# Editing an antibody Fv against a Thoeris anti-defense 2-like protein

The target is a Thoeris anti-defense 2-like domain-containing protein, or one domain of it: MNFGEALHVLEQGGKVQRTGWNGNGMWLELQVPDEHSKMTLPYIFLSYPADAKNTPGARVPWAPSQTDVLAKDWQVV

The starting antibody Fv: VH: QVQLVQSGAEVKKPGASVKVSCKAFGYTSTNNIMHWVRQAPGQGLEWVGWINPDSGRTRYAQKFQGRVTMTRDTSISTAYMELSRLRSDDTAVYYCARLIIYEPALYLQYWGQGTMVTVSS VL: DIQMTQSPSSVSASVGDRVTIACQASQSISSYLNWYQQRPGKAPQLLIYKASTLQSGVPSRFSGSGSGTDFTLTINSLQPEDFATYYCQQTDKIPWTFGGGTKLEIK

Structure prediction before any mutation:
Amino acid sequence: MNFGEALHVLEQGGKVQRTGWNGNGMWLELQVPDEHSKMTLPYIFLSYPADAKNTPGARVPWAPSQTDVLAKDWQVV
Amino acid sequence: QVQLVQSGAEVKKPGASVKVSCKAFGYTSTNNIMHWVRQAPGQGLEWVGWINPDSGRTRYAQKFQGRVTMTRDTSISTAYMELSRLRSDDTAVYYCARLIIYEPALYLQYWGQGTMVTVSS
Amino acid sequence: DIQMTQSPSSVSASVGDRVTIACQASQSISSYLNWYQQRPGKAPQLLIYKASTLQSGVPSRFSGSGSGTDFTLTINSLQPEDFATYYCQQTDKIPWTFGGGTKLEIK
Repeated sequence: MNFGEALHVLEQGGKVQRTGWNGNGMWLELQVPDEHSKMTLPYIFLSYPADAKNTPGARVPWAPSQTDVLAKDWQVV
Repeated sequence: QVQLVQSGAEVKKPGASVKVSCKAFGYTSTNNIMHWVRQAPGQGLEWVGWINPDSGRTRYAQKFQGRVTMTRDTSISTAYMELSRLRSDDTAVYYCARLIIYEPALYLQYWGQGTMVTVSS
Repeated sequence: DIQMTQSPSSVSASVGDRVTIACQASQSISSYLNWYQQRPGKAPQLLIYKASTLQSGVPSRFSGSGSGTDFTLTINSLQPEDFATYYCQQTDKIPWTFGGGTKLEIK
């Protein structure tokens, strides 16, 4: 998928990743704010798997590169 | 294959609440998001919202916001929809349906049998 | 919210006929449109996703077309099991919305 299609999946509650993120197993989700959120607007966050070496189970704001945005190797998780 | 089995029909008075269950059986895909759709007698389909049972996150149609609560119990593969402050125009069959994401398409492939909720005085 | 308008609301046809059902969105939904069949007393069943792709197991007499705002479901050579109500549905924006339905009756 291109990123536009991946963004549409995220907006519907799905999870996406790039196939080029080899061996890391990370994925993106869209956070929609609720009454417990500090942020008041939606944002995309990056999730790390529980067995990640440096940040196991971490969820961090996603800071995309232009290469990520222009990528065509987006896939559903 | 996935099979969805819903709780039985309910009769309620205006102002009451109802909680409908939807239990999943069989093969589970990687995506477990459950949608709820209702159909008033002789009427069309109306989307209520969805729950992601893995995270507990939900999205509701604006007209139900504040009256609907979707929950789950992952230990028994069951999703719930609770609708409060019932009124006569909430009389409908309530369906659960499993989201399928087939890149980039999204659709509801597996449906429960429906639960009739009747609201009358 | 995206309004989905189906036409006609009902149609009477004979076995072997060709039937066309239209669905119009109030704004462009690209190709994010599904078609469902609902038999009386049953849950809806998916026929077509992404405007034109047949779901596995759906007979080839069903076809879908369109993009943007105007979409069509066509049933060639109607069979007795095709008498049901048909719904279009957009998946471009939450809330997901359905057309009002088209009831297909045997004549």

Numbering is sequential along each chain. Antibody residues are marked heavy or light, and unmarked residues belong to the target.

The site includes a helical face made of Glu5, His8, Val9, Glu11 and Gln12, followed by a loop through Gly13, Gly14 and Lys15. Strands contribute Glu29, Leu30, Arg59 and Val76, and other loops add Met1, Val32, Glu35 and Val77. All structures and binding outcomes here come from computation, not measurement. The starting Fv, which serves as the current lead until something beats it, cannot be placed reliably on the target.

## 1. Light Y32L

Light Tyr32 in CDR-L1, whose contacts are unknown, trades its aromatic ring for leucine. The variant is predicted to bind more weakly than the current lead. It has no dependable pose to explain why.

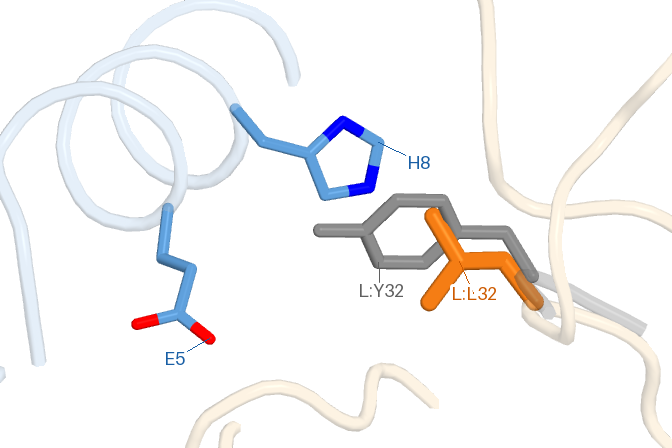
Light Y32L, with the old side chain in gray, the new one in orange, and target Glu5 and His8 in blue. In every panel, a dashed line is a polar contact in that particular model; the text follows the consensus of the predictions, so the two can differ.

## 2. Heavy E103Q and light Y32M

Heavy Glu103 in CDR-H3 loses its charge while light Tyr32 becomes a flexible methionine. The pair is computed to be unfavorable. The pose remains uncertain, and neither edit can be blamed alone.

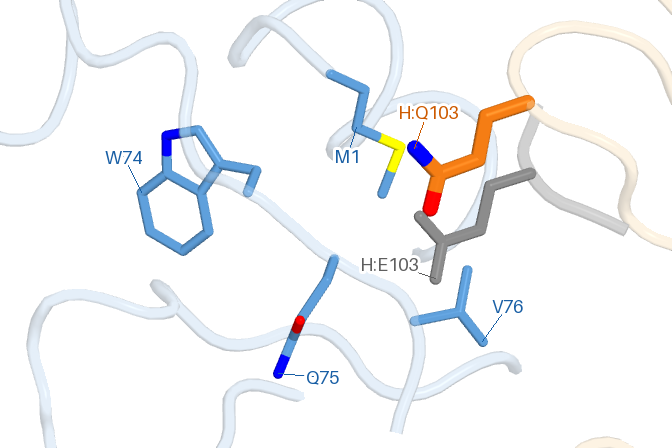
Heavy E103Q with target Met1, Trp74, Gln75 and Val76.

## 3. Light I94Y

In CDR-L3, the branched light Ile94 gives way to a larger aromatic side chain. This is expected to reduce affinity, though without a settled pose the cause is unclear.

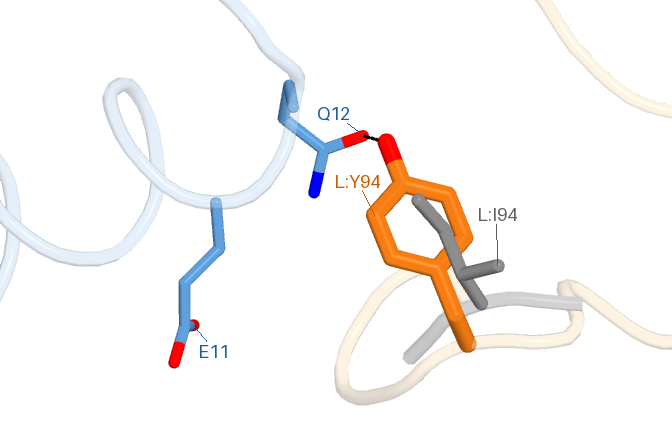
Light I94Y beside target Glu11 and Gln12.

## 4. Heavy I101Q and light D92T

Heavy Ile101 in CDR-H3 turns polar, and light Asp92 in CDR-L3 turns neutral. Together the edits are computed to be unfavorable, and no trustworthy contacts emerge.

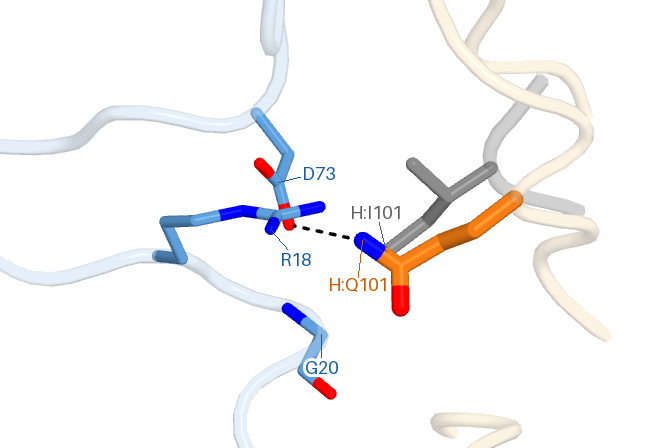
Heavy I101Q, with the old binder laid onto the new pose, near target Arg18, Gly20 and Asp73.

## 5. Heavy E103L

Hydrophobic leucine replaces the acidic heavy Glu103. The Fv is predicted to bind more weakly, and its placement stays unresolved.

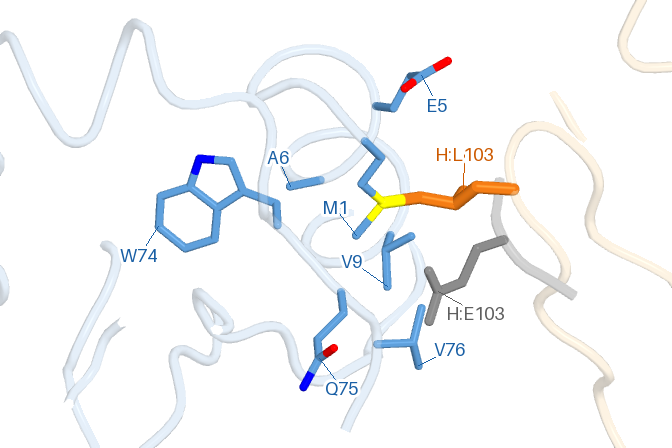
Heavy E103L among target residues including Met1, Glu5, Val9 and Val76.

## 6. Heavy W50E and heavy I101V

Heavy Trp50 in CDR-H2 exchanges its indole for an acid, and heavy Ile101 shortens by one carbon. The combination is expected to reduce affinity. Losing hydrophobic surface is a plausible cause, but there is no reliable model to check it against.

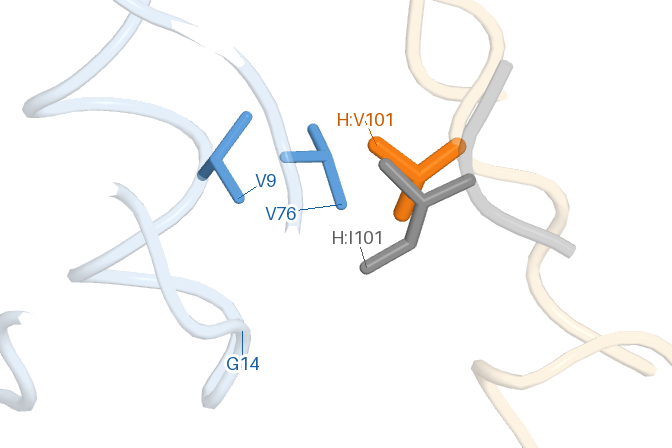
Heavy I101V with target Val9, Gly14 and Val76.

## 7. Heavy E103M

Heavy Glu103 now becomes methionine, which is nonpolar and unbranched. The edit is computed to be unfavorable. Like leucine, it leaves the binding mode undefined.

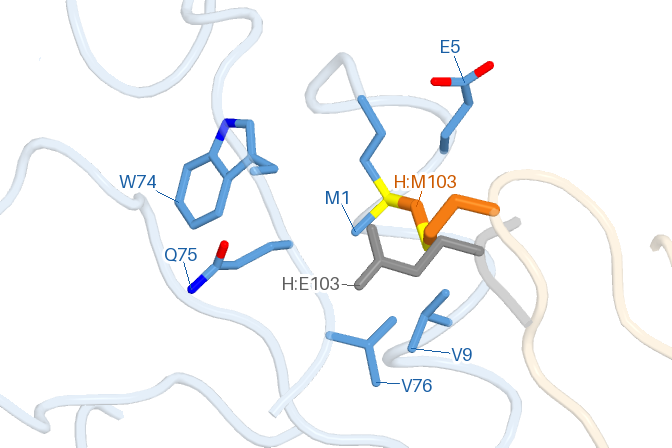
Heavy E103M among target residues including Met1, Glu5, Val9 and Trp74.

## 8. Heavy R59K and light Y32T

Heavy Arg59 in CDR-H2 keeps its charge as lysine, while light Tyr32 shrinks to threonine. This variant is predicted to bind more weakly, again without a clear pose. Every variant lacking light Tyr32 has lost ground, which hints that the ring is useful.

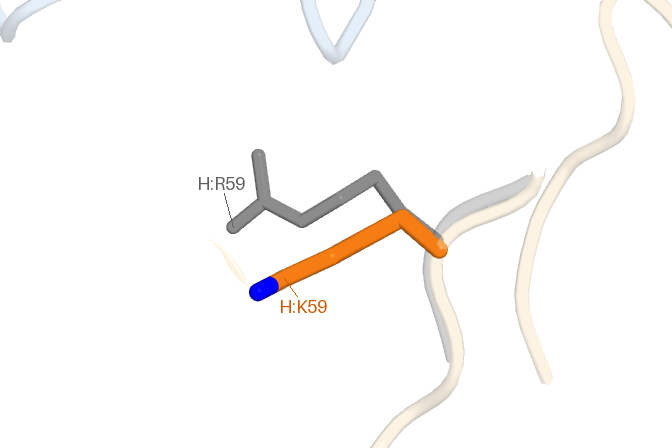
Heavy R59K, with the old binder laid onto the new pose and no target residue close enough to draw.

## 9. Heavy P104D and light T91S

Heavy Pro104 in CDR-H3 becomes aspartate, and light Thr91 in CDR-L3 loses a methyl group. Neither has known contacts beforehand. The variant is predicted to bind far more tightly and becomes the current lead, carrying both edits forward.

There is now a credible pose. The backbone of light Ser91 hydrogen-bonds to His8, and heavy Asp104 rests against Glu5 despite their like charges. That pairing hardly explains the gain. Removing proline may let CDR-H3 fit the helix better, but this variant cannot separate the two edits.

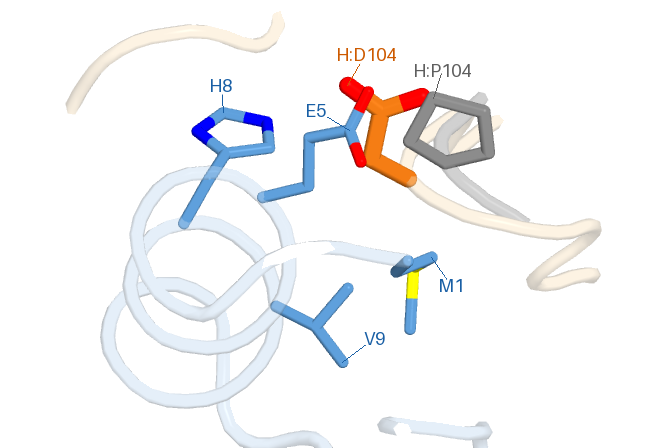
Heavy P104D with target Met1, Glu5, His8 and Val9.

## 10. Heavy R57W

Heavy Arg57 in CDR-H2, which only grazes Gln31, is replaced by tryptophan. Predicted affinity is essentially unchanged, so the arginine stays.

The indole lies against Val32, while heavy Arg59 loses its own contact there. Heavy Ile33 settles onto Gly13, and the backbones of heavy Asp104 and light Ser91 gain hydrogen bonds to His8 and Gln12, respectively. The exchange at Val32 may cancel out, though it is unclear why the other additions bring no benefit.

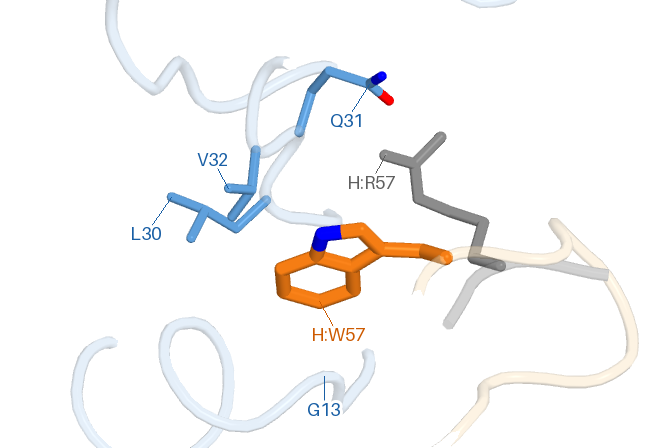
Heavy R57W with target Gly13, Leu30, Gln31 and Val32.

## 11. Heavy E103I

Isoleucine replaces heavy Glu103, which brushes Met1, Val9 and Val76 in the current lead. The edit is expected to reduce affinity. Isoleucine does pack against Met1, so the contacts do not account for the loss; its beta branch may suit the loop poorly.

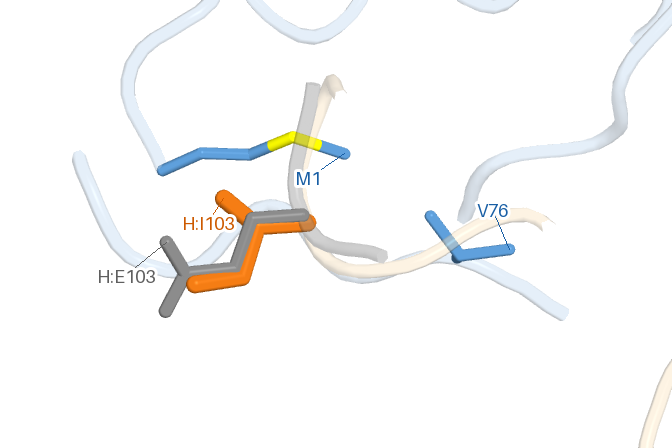
Heavy E103I beside target Met1 and Val76.

## 12. Heavy E103L and light S91T

The lightly engaged heavy Glu103 becomes leucine, and light Ser91, bonded through its backbone to His8, reverts to threonine. The pair is computed to be about neutral and is not kept.

Heavy Leu103 meets Met1, light Thr91 preserves the His8 bond, and light Ile94 gains contact with Gln12. Tolerance of threonine suggests that heavy P104D matters more in variant 9, although the accompanying leucine clouds the comparison.

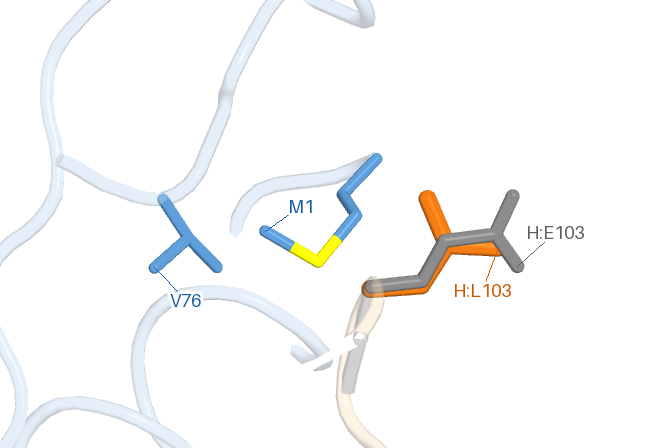
Heavy E103L beside target Met1 and Val76.

## 13. Heavy D104H

Heavy Asp104, lying against the similarly charged Glu5, changes to histidine. The resulting Fv is predicted to bind more weakly. Histidine keeps the packing, removes the apparent repulsion and hydrogen-bonds to Glu5, so the contacts point the opposite way. Perhaps aspartate's small size or its effect on loop shape matters more.

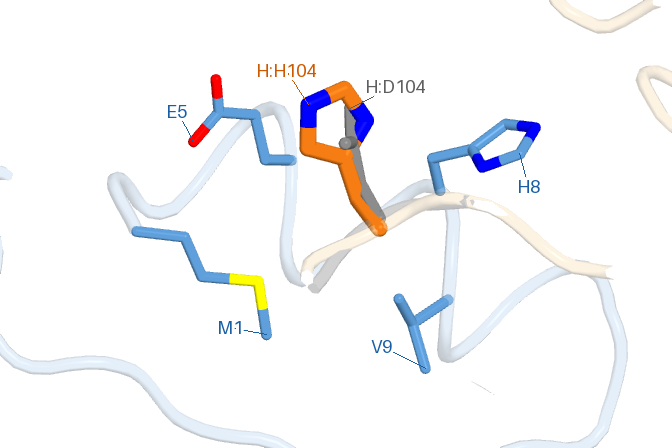
Heavy D104H with target Met1, Glu5, His8 and Val9.

## 14. Light D92T and light W96D

Both edits alter CDR-L3 residues that hydrogen-bond to Gln12, light Asp92 through its backbone and light Trp96 through its side chain. They are computed to be strongly unfavorable, and the defined pose disappears. Replacing an indole donor with a small acid seems the likelier cause, but neither edit is tested alone.

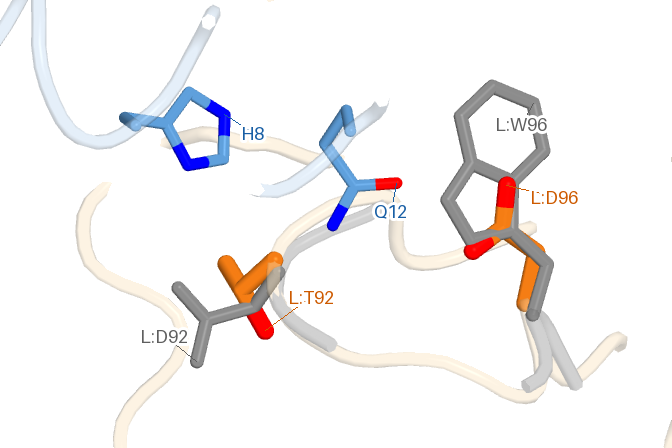
Light D92T and light W96D with target His8 and Gln12.

## 15. Heavy L106Q

Heavy Leu106 in CDR-H3, which sits against Gln12, becomes a polar glutamine. This single edit is expected to reduce affinity sharply, and the Fv can no longer be placed with confidence. Leucine probably provides a hydrophobic seat for the helix, where an amide would be costly to bury.

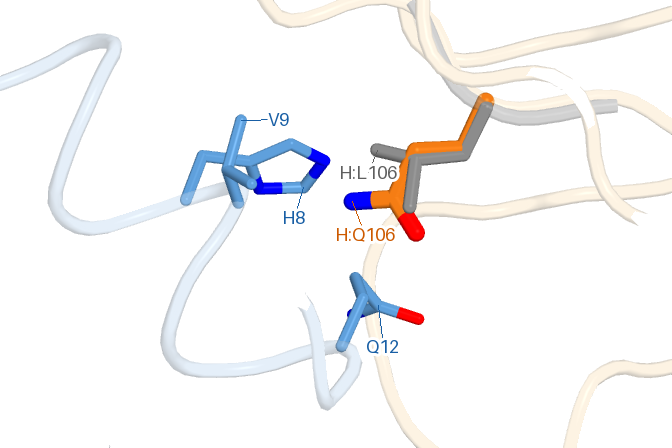
Heavy L106Q with target His8, Val9 and Gln12.

## 16. Heavy D54I and light S91R

Heavy Asp54 in CDR-H2, just within reach of Lys15, becomes isoleucine, while light Ser91 at His8 becomes arginine. The variant is predicted to bind far more weakly and has no reliable pose. Arginine may crowd the helix, and losing an acid near Lys15 may also cost something.

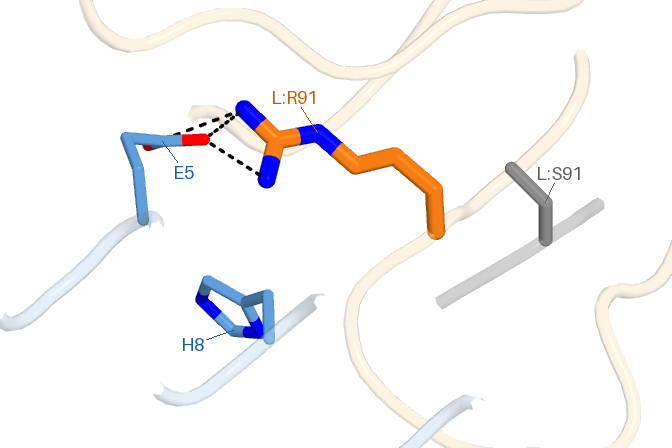
Light S91R near target Glu5 and His8.

## 17. Heavy I33L

Heavy Ile33 in CDR-H1 makes only glancing contact with Gly13, and leucine moves its branch point outward. The edit is computed to be favorable and joins the current lead.

Heavy Leu33 now packs against Gly13, and heavy Asn31 gains contact with Lys15. Glycine leaves the target backbone exposed, and leucine's shape probably covers it better.

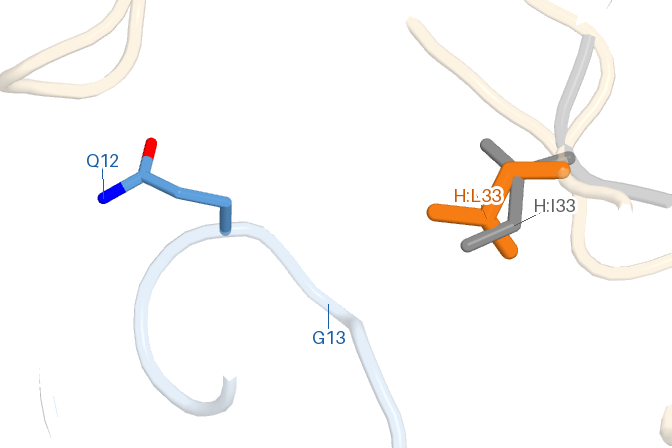
Heavy I33L with target Gln12 and Gly13.

## 18. Heavy N52D

Heavy Asn52 in CDR-H2, at the fringe of Lys15 and Glu29, takes on a negative charge with little change in shape. This is expected to enhance affinity, and the edit is kept.

Heavy Asp52 forms a salt bridge with Lys15, and heavy Arg57 gains a hydrogen bond to the Gly13 backbone. These gains apparently outweigh the nearby negative charge of Glu29.

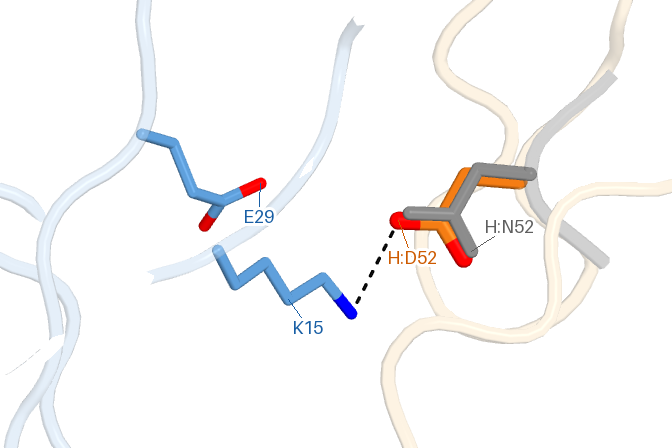
Heavy N52D with target Lys15 and Glu29.

## The resulting design and what the target wants

The best design combines heavy I33L, heavy N52D, heavy P104D and light T91S: VH: QVQLVQSGAEVKKPGASVKVSCKAFGYTSTNNLMHWVRQAPGQGLEWVGWIDPDSGRTRYAQKFQGRVTMTRDTSISTAYMELSRLRSDDTAVYYCARLIIYEDALYLQYWGQGTMVTVSS VL: DIQMTQSPSSVSASVGDRVTIACQASQSISSYLNWYQQRPGKAPQLLIYKASTLQSGVPSRFSGSGSGTDFTLTINSLQPEDFATYYCQQSDKIPWTFGGGTKLEIK

It is predicted to bind far more tightly than the starting Fv, through a confidently modelled interface.

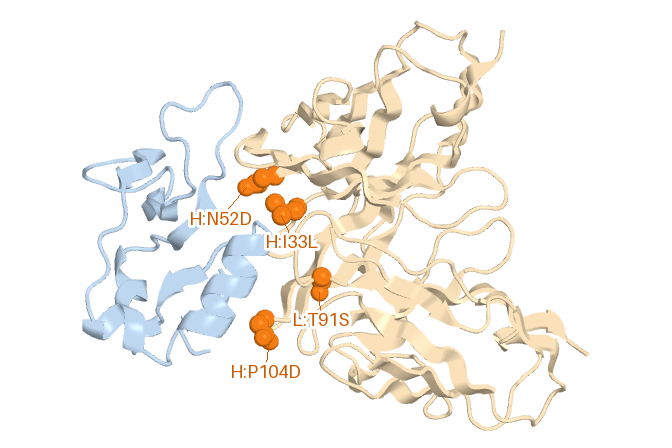
The whole final complex, with the target pale blue, the binder pale orange, and side chains that differ from the start as orange spheres.

Along the helix, the predictions favor hydrophobic packing edged with hydrogen bonds. Heavy Leu106 covers Val9 and Gln12, heavy Ile101 spans Val9 and Val76, and light Tyr32 lies against His8. Light Trp96 and the light Asp92 backbone hold Gln12. A small serine or threonine suits light position 91, and aspartate is preferred to histidine at heavy position 104 despite Glu5.

At the adjoining loop, they favor close cover of Gly13 by heavy Leu33 and heavy Trp50, and acids at heavy positions 52 and 54 to pair with Lys15. In the model, heavy Arg57 forms a salt bridge with Glu29, heavy Arg59 leans on Val32, and the small polar heavy Thr30 and heavy Asn31 bond to the Val77 backbone.

The predictions argue against a polar replacement for heavy Leu106 and, less directly because the edits come in pairs, against bulk at light position 91 or an acid in place of either interface tryptophan. Hydrophobic replacements at heavy positions 57 and 103 bring no predicted gain, even when they add contacts.